Swapping side chains in a minibinder against a flavodoxin domain-containing protein

The target is a flavodoxin domain-containing protein from Oscillospiraceae.

Target sequence: MKYNLIFYLSRKTSYCEKALRKALAPIGGEAHLITSATTPVELGAQVSRSLKLCPLTVIIGGFDSFEDDNLRVVLSRVFSNSALTLDNMRKLSAVSGSEGYIVRDKNQILLSFPDSPEDITEMCGEELLEYIGSKLSSVNG

Starting binder sequence: DIEIEEEVTFDFGDKIYKALFFKKDGESYLAITTIKNGKIINVALYKKIDNFYYKIKQKKYKISQ

Here is the predicted structure of the unmutated complex.
């Protein structure tokens, strides 16, 4: 399963990448593109590109940013320009109190995680992995 | 010799952004054009170094009312 990874205003990139790779390995996860963005406009460009190219997009970081820089605000703008809507957004939770998101559109899944390797590992539990694996297996054919 | 990789358009606020991902001389770039009220108000060029895009050039245009 190919996925694109976008770091957004994250500091623990190497640790989070390692945690994600380990978490997605059971369902055959393979990183295709790894990039980063430091502004809302860059993130919008990277997400828009990834949604054209890949069934699984993963964003790490941007949860502690203010207002227009906040990940959720940027995603709502990107989704308003595409056929995507936030109505399909669901929260992922960790014991730390951190939240992540999963958004599904037609043949794609977007995941957003906080800049925390521990939270990524916890949020990528068996239930989430089975959901991603079963839903995307028919998309990649 | 420029190789276009992807071109995307998205809205953010009251502006439209056109992003062009391309390669030139083996290097990866991102050009973002900002459009407001049908007029270009900014063009920014980024160069990819490792996994990061860094702004290397920008030209702003005066907004007409």
């Amino acid at each position: 399963m190919k996925y694109n990874l976008i770091f957004y205003l994250s500091r623990k990139t190497s640790y989070c990448e390692k945690a994600l790779r380990k978490a997605l390995a059971p369902i055959g996860g393979e990183a295709h593109l790894i990039t980063s963005a430091t502004t809302p406009v860059e993130l919008g460009a990277q997400v828009s590109r990834s949604l054209k190219l890949c069934p699984l997009t993963v964003i790490i970081g941007g949860f502690d940013s203010f207002e227009d820089d906040n990940l959720r605000v940027v995603l709502s703008r990107v989704f308003s320009n595409s056929a995507l809507t936030l109505d399909n957004m669901r929260k992922l939770s960790a014991v730390s109190g951190s939240e992540g998101y999963i958004v599904r559109d037609k043949n794609q899944i977007l995941l957003s995680f906080p800049d925390s390797p521990e939270d990524i590992t916890e949020m990528c539990g068996e239930e989430l992995l089975e959901y991603i694996g079963s839903k995307l297996s028919s998309v990649n054919g | 010799d420029i190789e276009i990789e992807e071109e995307v358009t998205f809205d953010f606020g009251d502006k439209i952004y056109k992003a062009l991902f391309f390669k030139k001389d083996g290097e990866s770039y991102l050009a973002i054009t900002t459009i407001k009220n049908g007029k270009i108000i900014n063009v920014a060029l980024y160069k990819k170094i490792d996994n990061f895009y860094y702004k290397i050039k920008q030209k702003k245009y005066k907004i007409s009312q």

Nothing here was tested at the bench: every structure and every effect on binding is a model's prediction.

1. What does p.Asp11Asn, which removes a negative charge from the binder's first strand, do to the starting design? Result: predicted binding is unchanged. Asp11 rests against target Asn81, whereas the similarly sized Asn11 only grazes target Arg77 and Val78. Elsewhere, binder Asn51 gains a backbone hydrogen bond to target Thr35. The charge seems dispensable, and the starting design remains the best design so far.

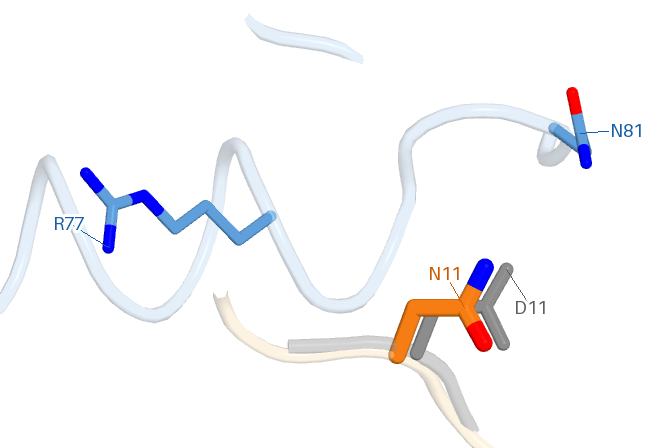
The p.Asp11Asn swap near target Arg77 and Asn81, with the old side chain gray, the new one orange and target residues blue, as in all the close-ups. Each close-up shows one of several predicted models, with close polar atoms joined by dashes; the discussion ignores those that don't recur across predictions.

2. How does p.Phe21Met fare in the binder's second strand? Result: predicted binding is sharply reduced. Phe21 lies across Ala45, Gln46 and Arg49 on a target helix, and the mutant cannot be placed on the target with confidence. Methionine is also hydrophobic, but its flexible chain probably cannot replace a broad, flat ring. Phe21 stays.

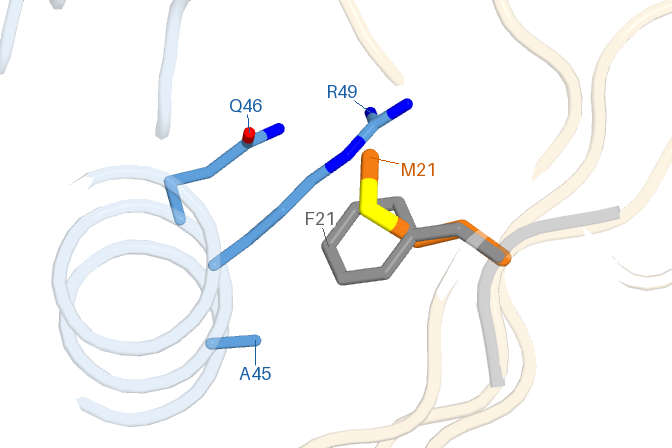
The p.Phe21Met mutant laid onto the earlier pose, with target Ala45, Gln46 and Arg49.

3. What follows from reversing a charge in the first strand with p.Glu5Arg? Result: the mutant is a much poorer predicted binder. Glu5 only brushes target Arg49, yet with arginine there no reliable binding arrangement emerges. Putting one positive charge near another may be the trouble. The swap is dropped.

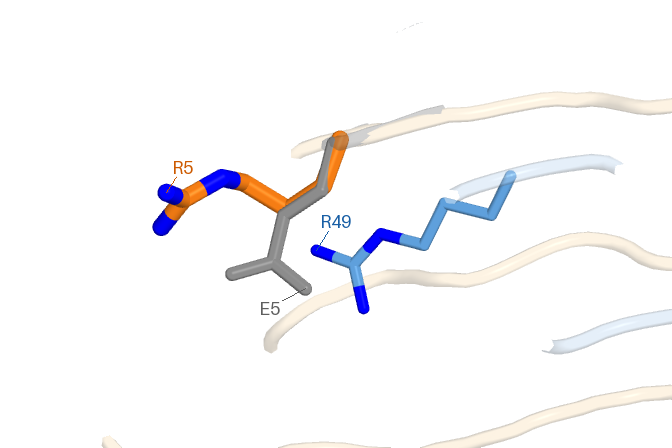
The p.Glu5Arg mutant laid onto the earlier pose, beside target Arg49.

4. What is the effect of p.Ala19Val, a slightly larger side chain in the second strand? Result: predicted binding is reduced. Ala19 makes only light contact with target Ala45, and the mutant's position on the target is uncertain. Valine usually suits strands, so the likelier problem is that its branches crowd the target helix. Ala19 is retained.

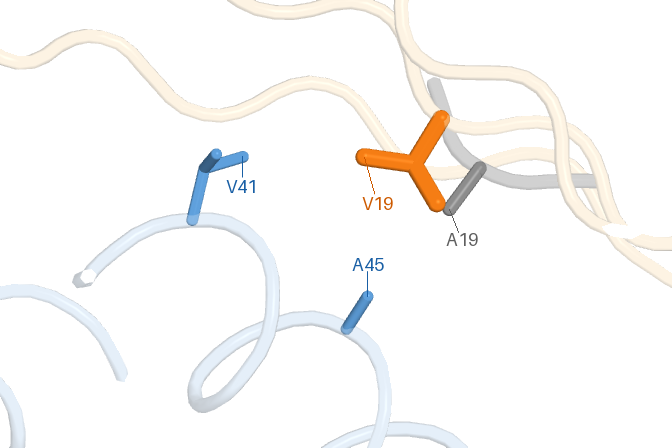
The p.Ala19Val swap with target Val41 and Ala45.

5. How does an aromatic ring, p.Glu5Tyr, do in the first strand? Result: this is a poorer predicted binder, though the drop is smaller than with arginine. The faint contact between Glu5 and target Arg49 gives way to an unsettled complex. Both swaps here remove a negative charge, which suggests that the acid helps even without close packing. Glu5 stays.

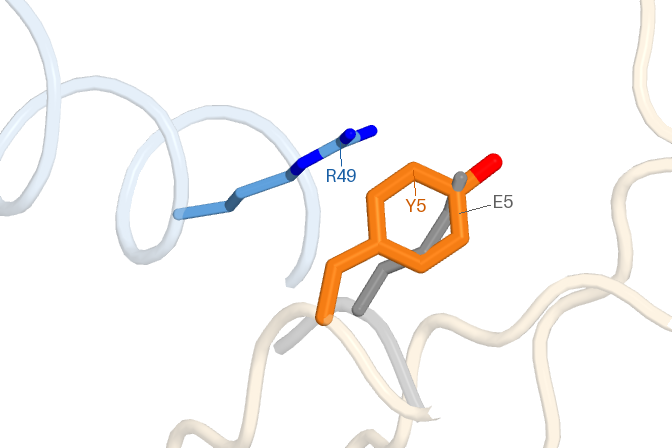
The p.Glu5Tyr swap beside target Arg49.

6. What happens one residue along, where p.Glu6Gln turns an acid into an amide? Result: predicted binding is greatly reduced. Glu6 lies against target Arg49 and Leu53 and forms a salt bridge with target Lys52, while the mutant has no dependable placement. Glutamine keeps nearly the same shape, so the charge is probably what suits this basic patch. Glu6 is kept.

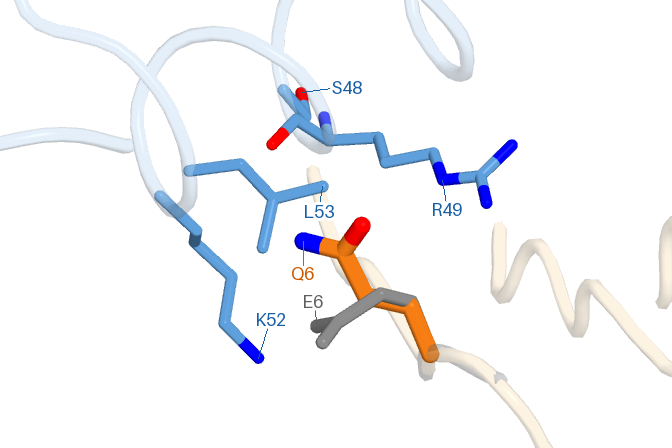
The p.Glu6Gln mutant laid onto the earlier pose, with target Ser48, Arg49, Lys52 and Leu53.

7. What comes of p.Phe10Thr + p.Phe12Lys + p.Lys48Glu, two swaps in the first strand and one in the fourth? Result: the mutant is a far poorer predicted binder. In the starting design, Phe10 covers target Val41, Gly44 and Ala45, Phe12 meets target Pro40, Val74 and Arg77, and Lys48 skims target Ile34 and Thr35. The mutant finds no convincing fit. Stripping two rings from a largely nonpolar surface is a plausible cause, but no single swap can be blamed. All three are discarded.

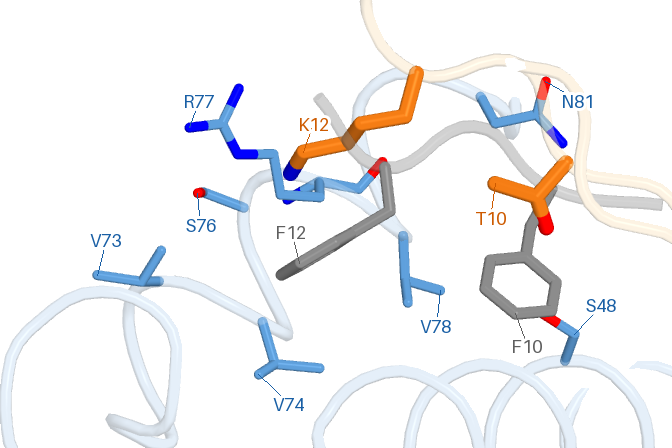
The p.Phe10Thr and p.Phe12Lys swaps laid onto the earlier pose, near target residues including Val74, Arg77 and Val78.

8. What comes of p.Phe12Leu + p.Ile16Glu + p.Lys48Met, in the first, second and fourth strands? Result: predicted binding is greatly improved. Leu12 keeps the ring's contacts with target Pro40 and Arg77 and trades Val74 for Val41. Binder position 16 has no consistent target contact before or after, and Met48 just grazes target Thr35. Binder Glu6 also gains packing against target Lys52. Leucine may fit its nonpolar site better, but this mutant cannot apportion the credit. With all three swaps, it becomes the best design so far.

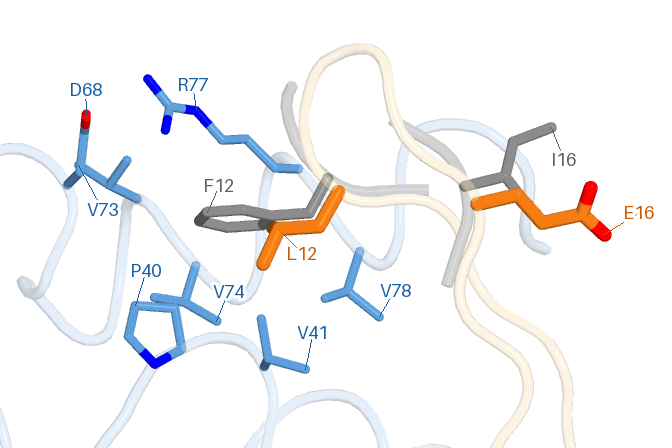
The p.Phe12Leu and p.Ile16Glu swaps, with target residues including Pro40, Val41, Val74 and Arg77.

9. How does this design respond to the polar swap p.Phe21Gln in the second strand? Result: predicted binding is heavily reduced. The ring's packing over target Ala45, Gln46 and Arg49 is replaced by a complex that cannot be modelled reliably. Methionine and glutamine both fall short, which points to a need for the ring's flat surface. Phe21 stays.

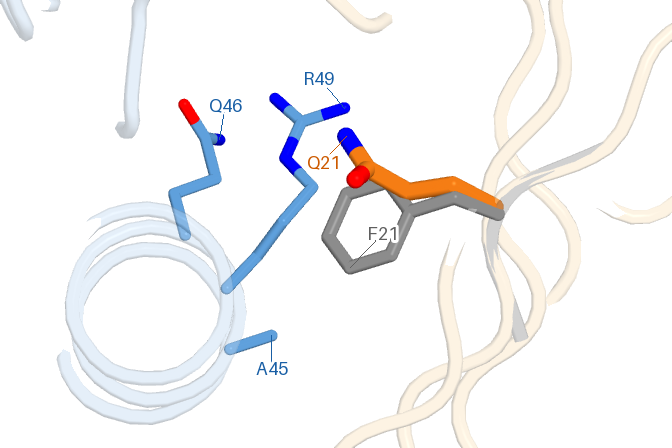
The p.Phe21Gln mutant laid onto the earlier pose, with target Ala45, Gln46 and Arg49.

10. What if p.Met48Lys restores the original residue in the fourth strand? Result: predicted binding is essentially unchanged. A glancing contact with target Thr35 becomes one with Ile34, and binder Glu5 gains a salt bridge to target Arg49. The gain in mutant 8 therefore seems to come from Leu12, Glu16 or both. The best design so far keeps Met48.

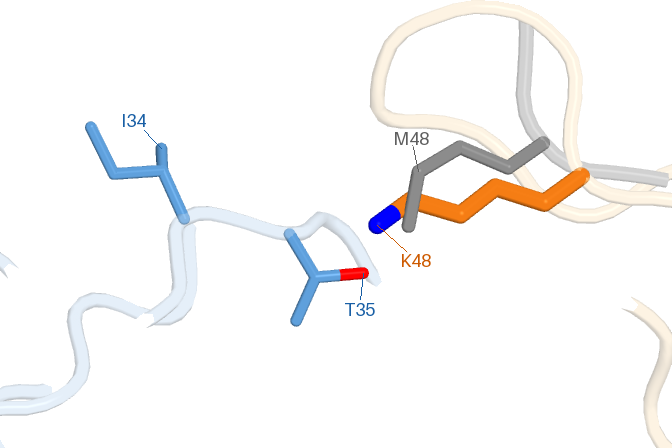
The p.Met48Lys swap beside target Ile34 and Thr35.

11. What does p.Phe10Leu do in the first strand? Result: it makes a much poorer predicted binder. Leu10 touches the same target residues as Phe10, namely Val41, Gly44 and Ala45, but packing is lost between binder Glu6 and target Lys52 and between binder Ala19 and target Ala45. Glycine and alanine leave room on a helix surface, and a ring probably fills it more completely. Phe10 is retained.

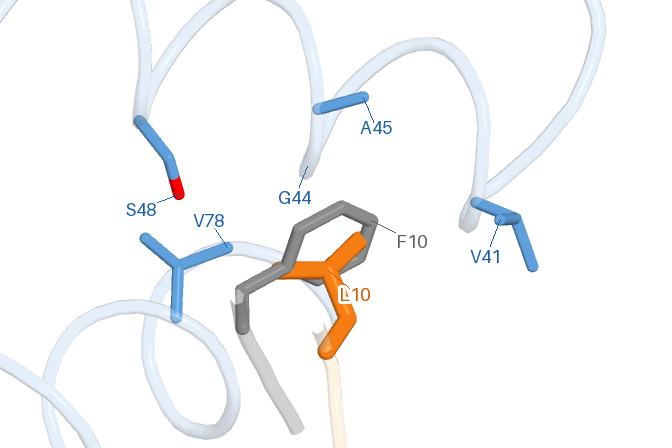
The p.Phe10Leu swap with target Val41, Gly44, Ala45, Ser48 and Val78.

12. How does p.Asn51Arg fare in the loop between the binder's fourth and fifth strands? Result: predicted binding is improved. Like Asn51, Arg51 packs against target Ile34 and makes a backbone-to-backbone hydrogen bond with target Ser36. It adds packing on target Thr35 and a salt bridge to Glu17 on a target helix. The longer, positive side chain seems to help by reaching a new partner while preserving the backbone pairing. This mutant is now the best design so far.

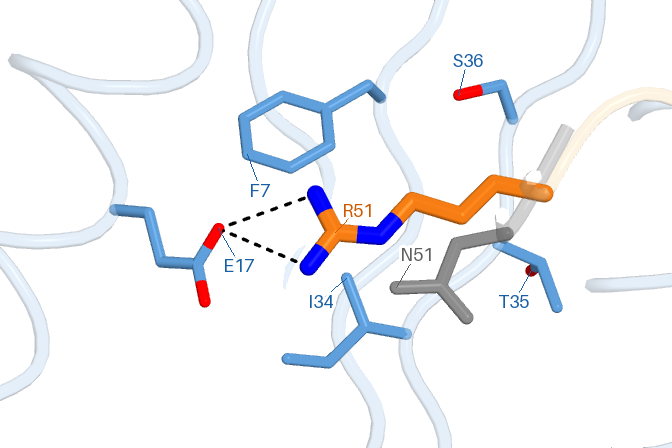
The p.Asn51Arg swap with target Phe7, Glu17, Ile34, Thr35 and Ser36.

13. What is the effect of p.Met48Asn, a short polar residue in the fourth strand? Result: predicted binding is sharply reduced. Met48 hardly meets target Thr35, so its contacts do not explain why the mutant's placement becomes unreliable. Asparagine is less suited to strands than methionine or lysine and may disturb the binder's own sheet. Met48 stays.

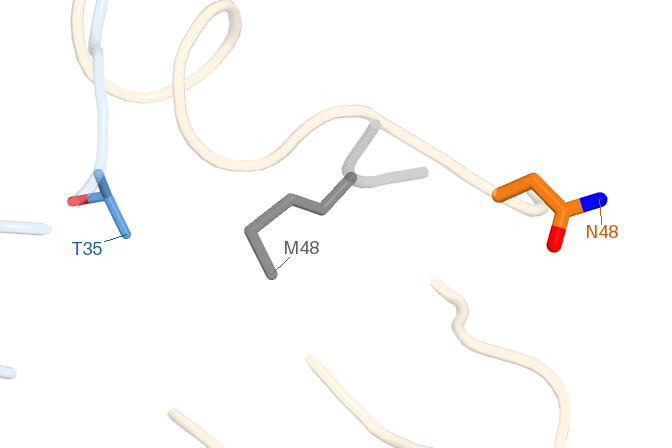
The p.Met48Asn mutant laid onto the earlier pose, beside target Thr35.

14. What happens when p.Val8Leu lengthens a side chain in the first strand? Result: the mutant is a poorer predicted binder. Val8 sits against target Ser48, Arg49 and Lys52, and Leu8 keeps only the first two. Binder Glu5 and Glu6 both gain salt bridges to target Arg49, without making up the difference. Compact valine probably nestles against this helix better, and it is kept.

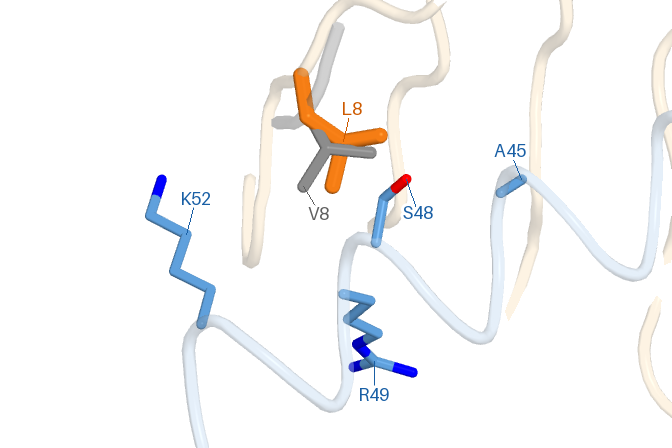
The p.Val8Leu swap with target Ala45, Ser48, Arg49 and Lys52.

15. What does p.Phe52Leu do in the binder's fifth strand? Result: predicted binding is about the same. Leucine rests on target Ser36 and Thr38 just as phenylalanine does, so these small polar residues appear to gain nothing special from a ring. The best design so far retains Phe52.

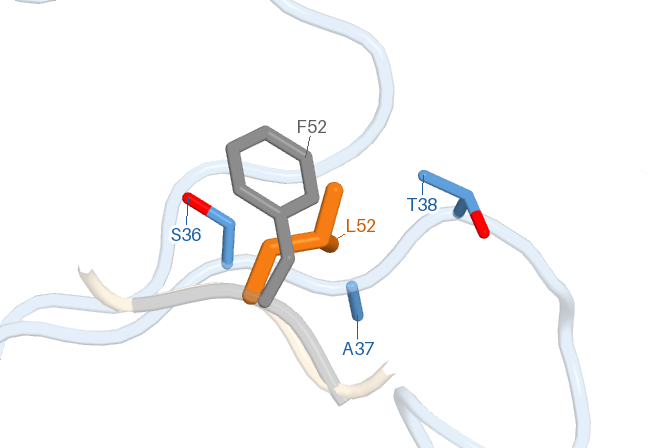
The p.Phe52Leu swap with target Ser36, Ala37 and Thr38.

16. How does the first strand respond to p.Phe10Ala? Result: predicted binding is greatly reduced. A methyl group replaces the ring that covers target Val41, Gly44 and Ala45, and the mutant settles into no trustworthy position. As with leucine, too little side chain is the likely reason. The swap is dropped.

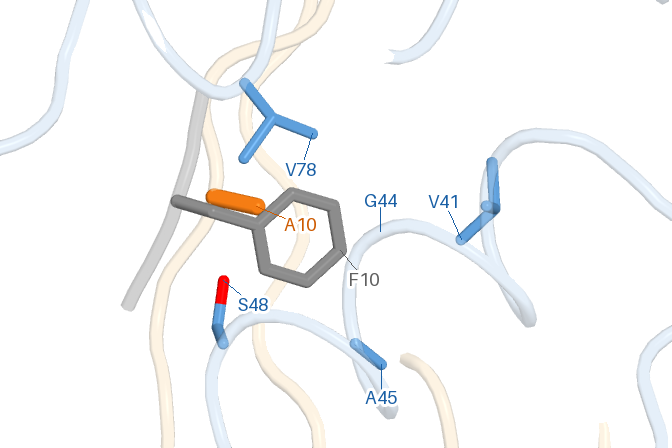
The p.Phe10Ala swap with target Val41, Gly44, Ala45, Ser48 and Val78.

17. What follows from p.Leu12Val, which shortens a first-strand side chain by one carbon? Result: this is a far poorer predicted binder. Leu12 packs against target Pro40, Val41 and Arg77, whereas Val12 only brushes Arg77. Valine seems too short to reach the nonpolar pair, while both leucine and phenylalanine reach Pro40. Leu12 stays.

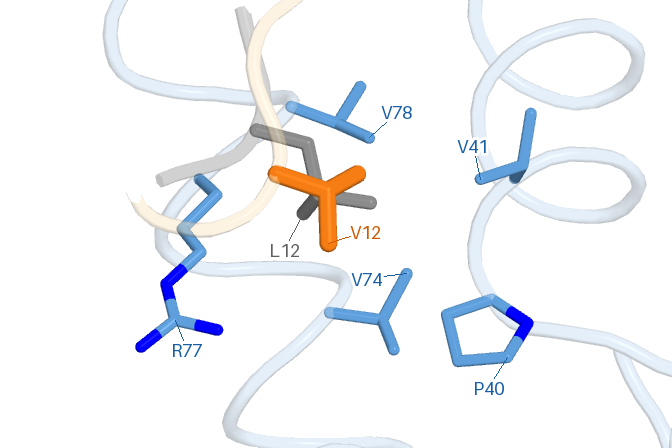
The p.Leu12Val swap with target Pro40, Val41, Val74, Arg77 and Val78.

18. How does p.Phe10Leu fare now that the binder carries Arg51? Result: predicted binding is again sharply reduced. This time Leu10 keeps target Gly44 and Ala45 but loses Val41. The same outcome in two backgrounds strengthens the inference that this site needs the ring's breadth. Phe10 remains.

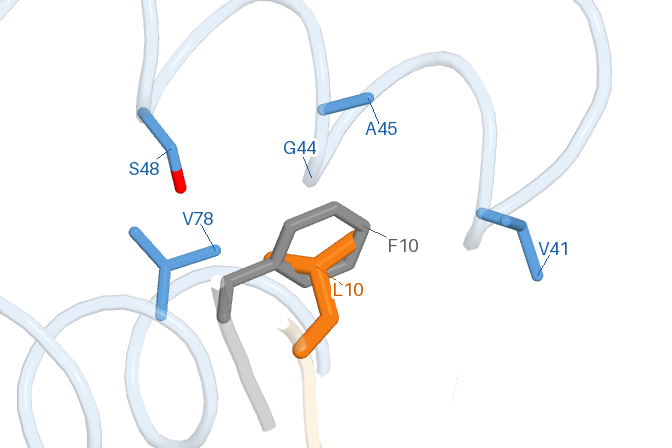
The p.Phe10Leu swap in the Arg51 design, with target Val41, Gly44, Ala45, Ser48 and Val78.

19. What does a positive charge, p.Phe52Lys, do in the fifth strand? Result: the mutant is a better predicted binder. Binder Lys52 gives up the ring's contact with target Ser36 but still packs against Thr38 in a target loop, adding a hydrogen bond to it and a salt bridge to target Glu42. Binder Phe10 also gains contact with target Val78. Since leucine made little difference here, the new polar interactions are the likely benefit. The swap is carried forward.

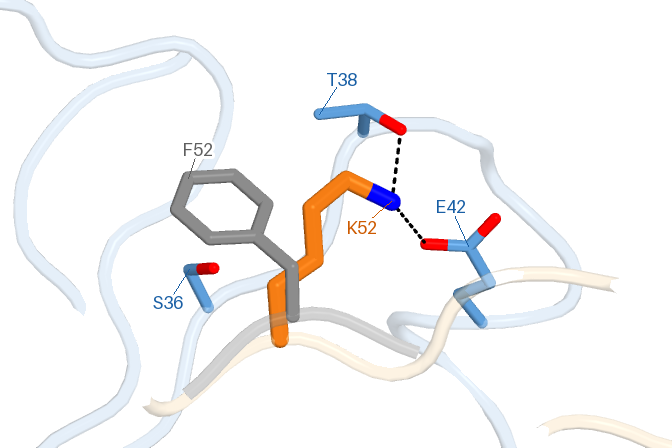
The p.Phe52Lys swap with target Ser36, Thr38 and Glu42.

Mutant 19 is the best design overall. It carries p.Phe12Leu + p.Ile16Glu + p.Lys48Met + p.Asn51Arg + p.Phe52Lys, is a far better predicted binder than the starting design, and has a confidently modelled interface.

Final binder sequence: DIEIEEEVTFDLGDKEYKALFFKKDGESYLAITTIKNGKIINVALYKMIDRKYYKIKQKKYKISQ

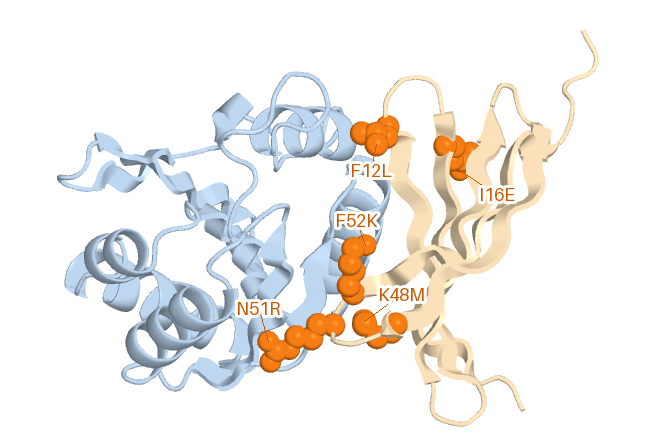
The final complex, with the target pale blue, the binder pale orange and the side chains that differ from the start as orange spheres.

Against this target, the predictions favor closely fitted hydrophobic side chains on the helical surface from Pro40 to Leu53. In the binder, that means rings at Phe10 and Phe21, leucine's reach at position 12, compact Val8 and small Ala19. Binder Tyr17 and Ile32 also cover target Val41, while Tyr46 meets target Glu42 and Tyr53 meets target Gln46, though none of these four was varied.

Around that core, the predictions favor complementary charges: binder Glu5 and Glu6 near target Arg49 and Lys52, binder Arg51 toward target Glu17 (despite the like charge of nearby target Arg21), and binder Lys52 toward target Glu42. Backbone hydrogen bonds from binder Glu7 to target Lys52 and from binder position 51 to target Ser36 are present in both the starting and final designs.

The swaps to avoid, by these predictions, are those that remove the ring at binder position 10 or 21, shorten Leu12, enlarge Val8 or Ala19, take the acid from position 5 or 6, or put asparagine at position 48.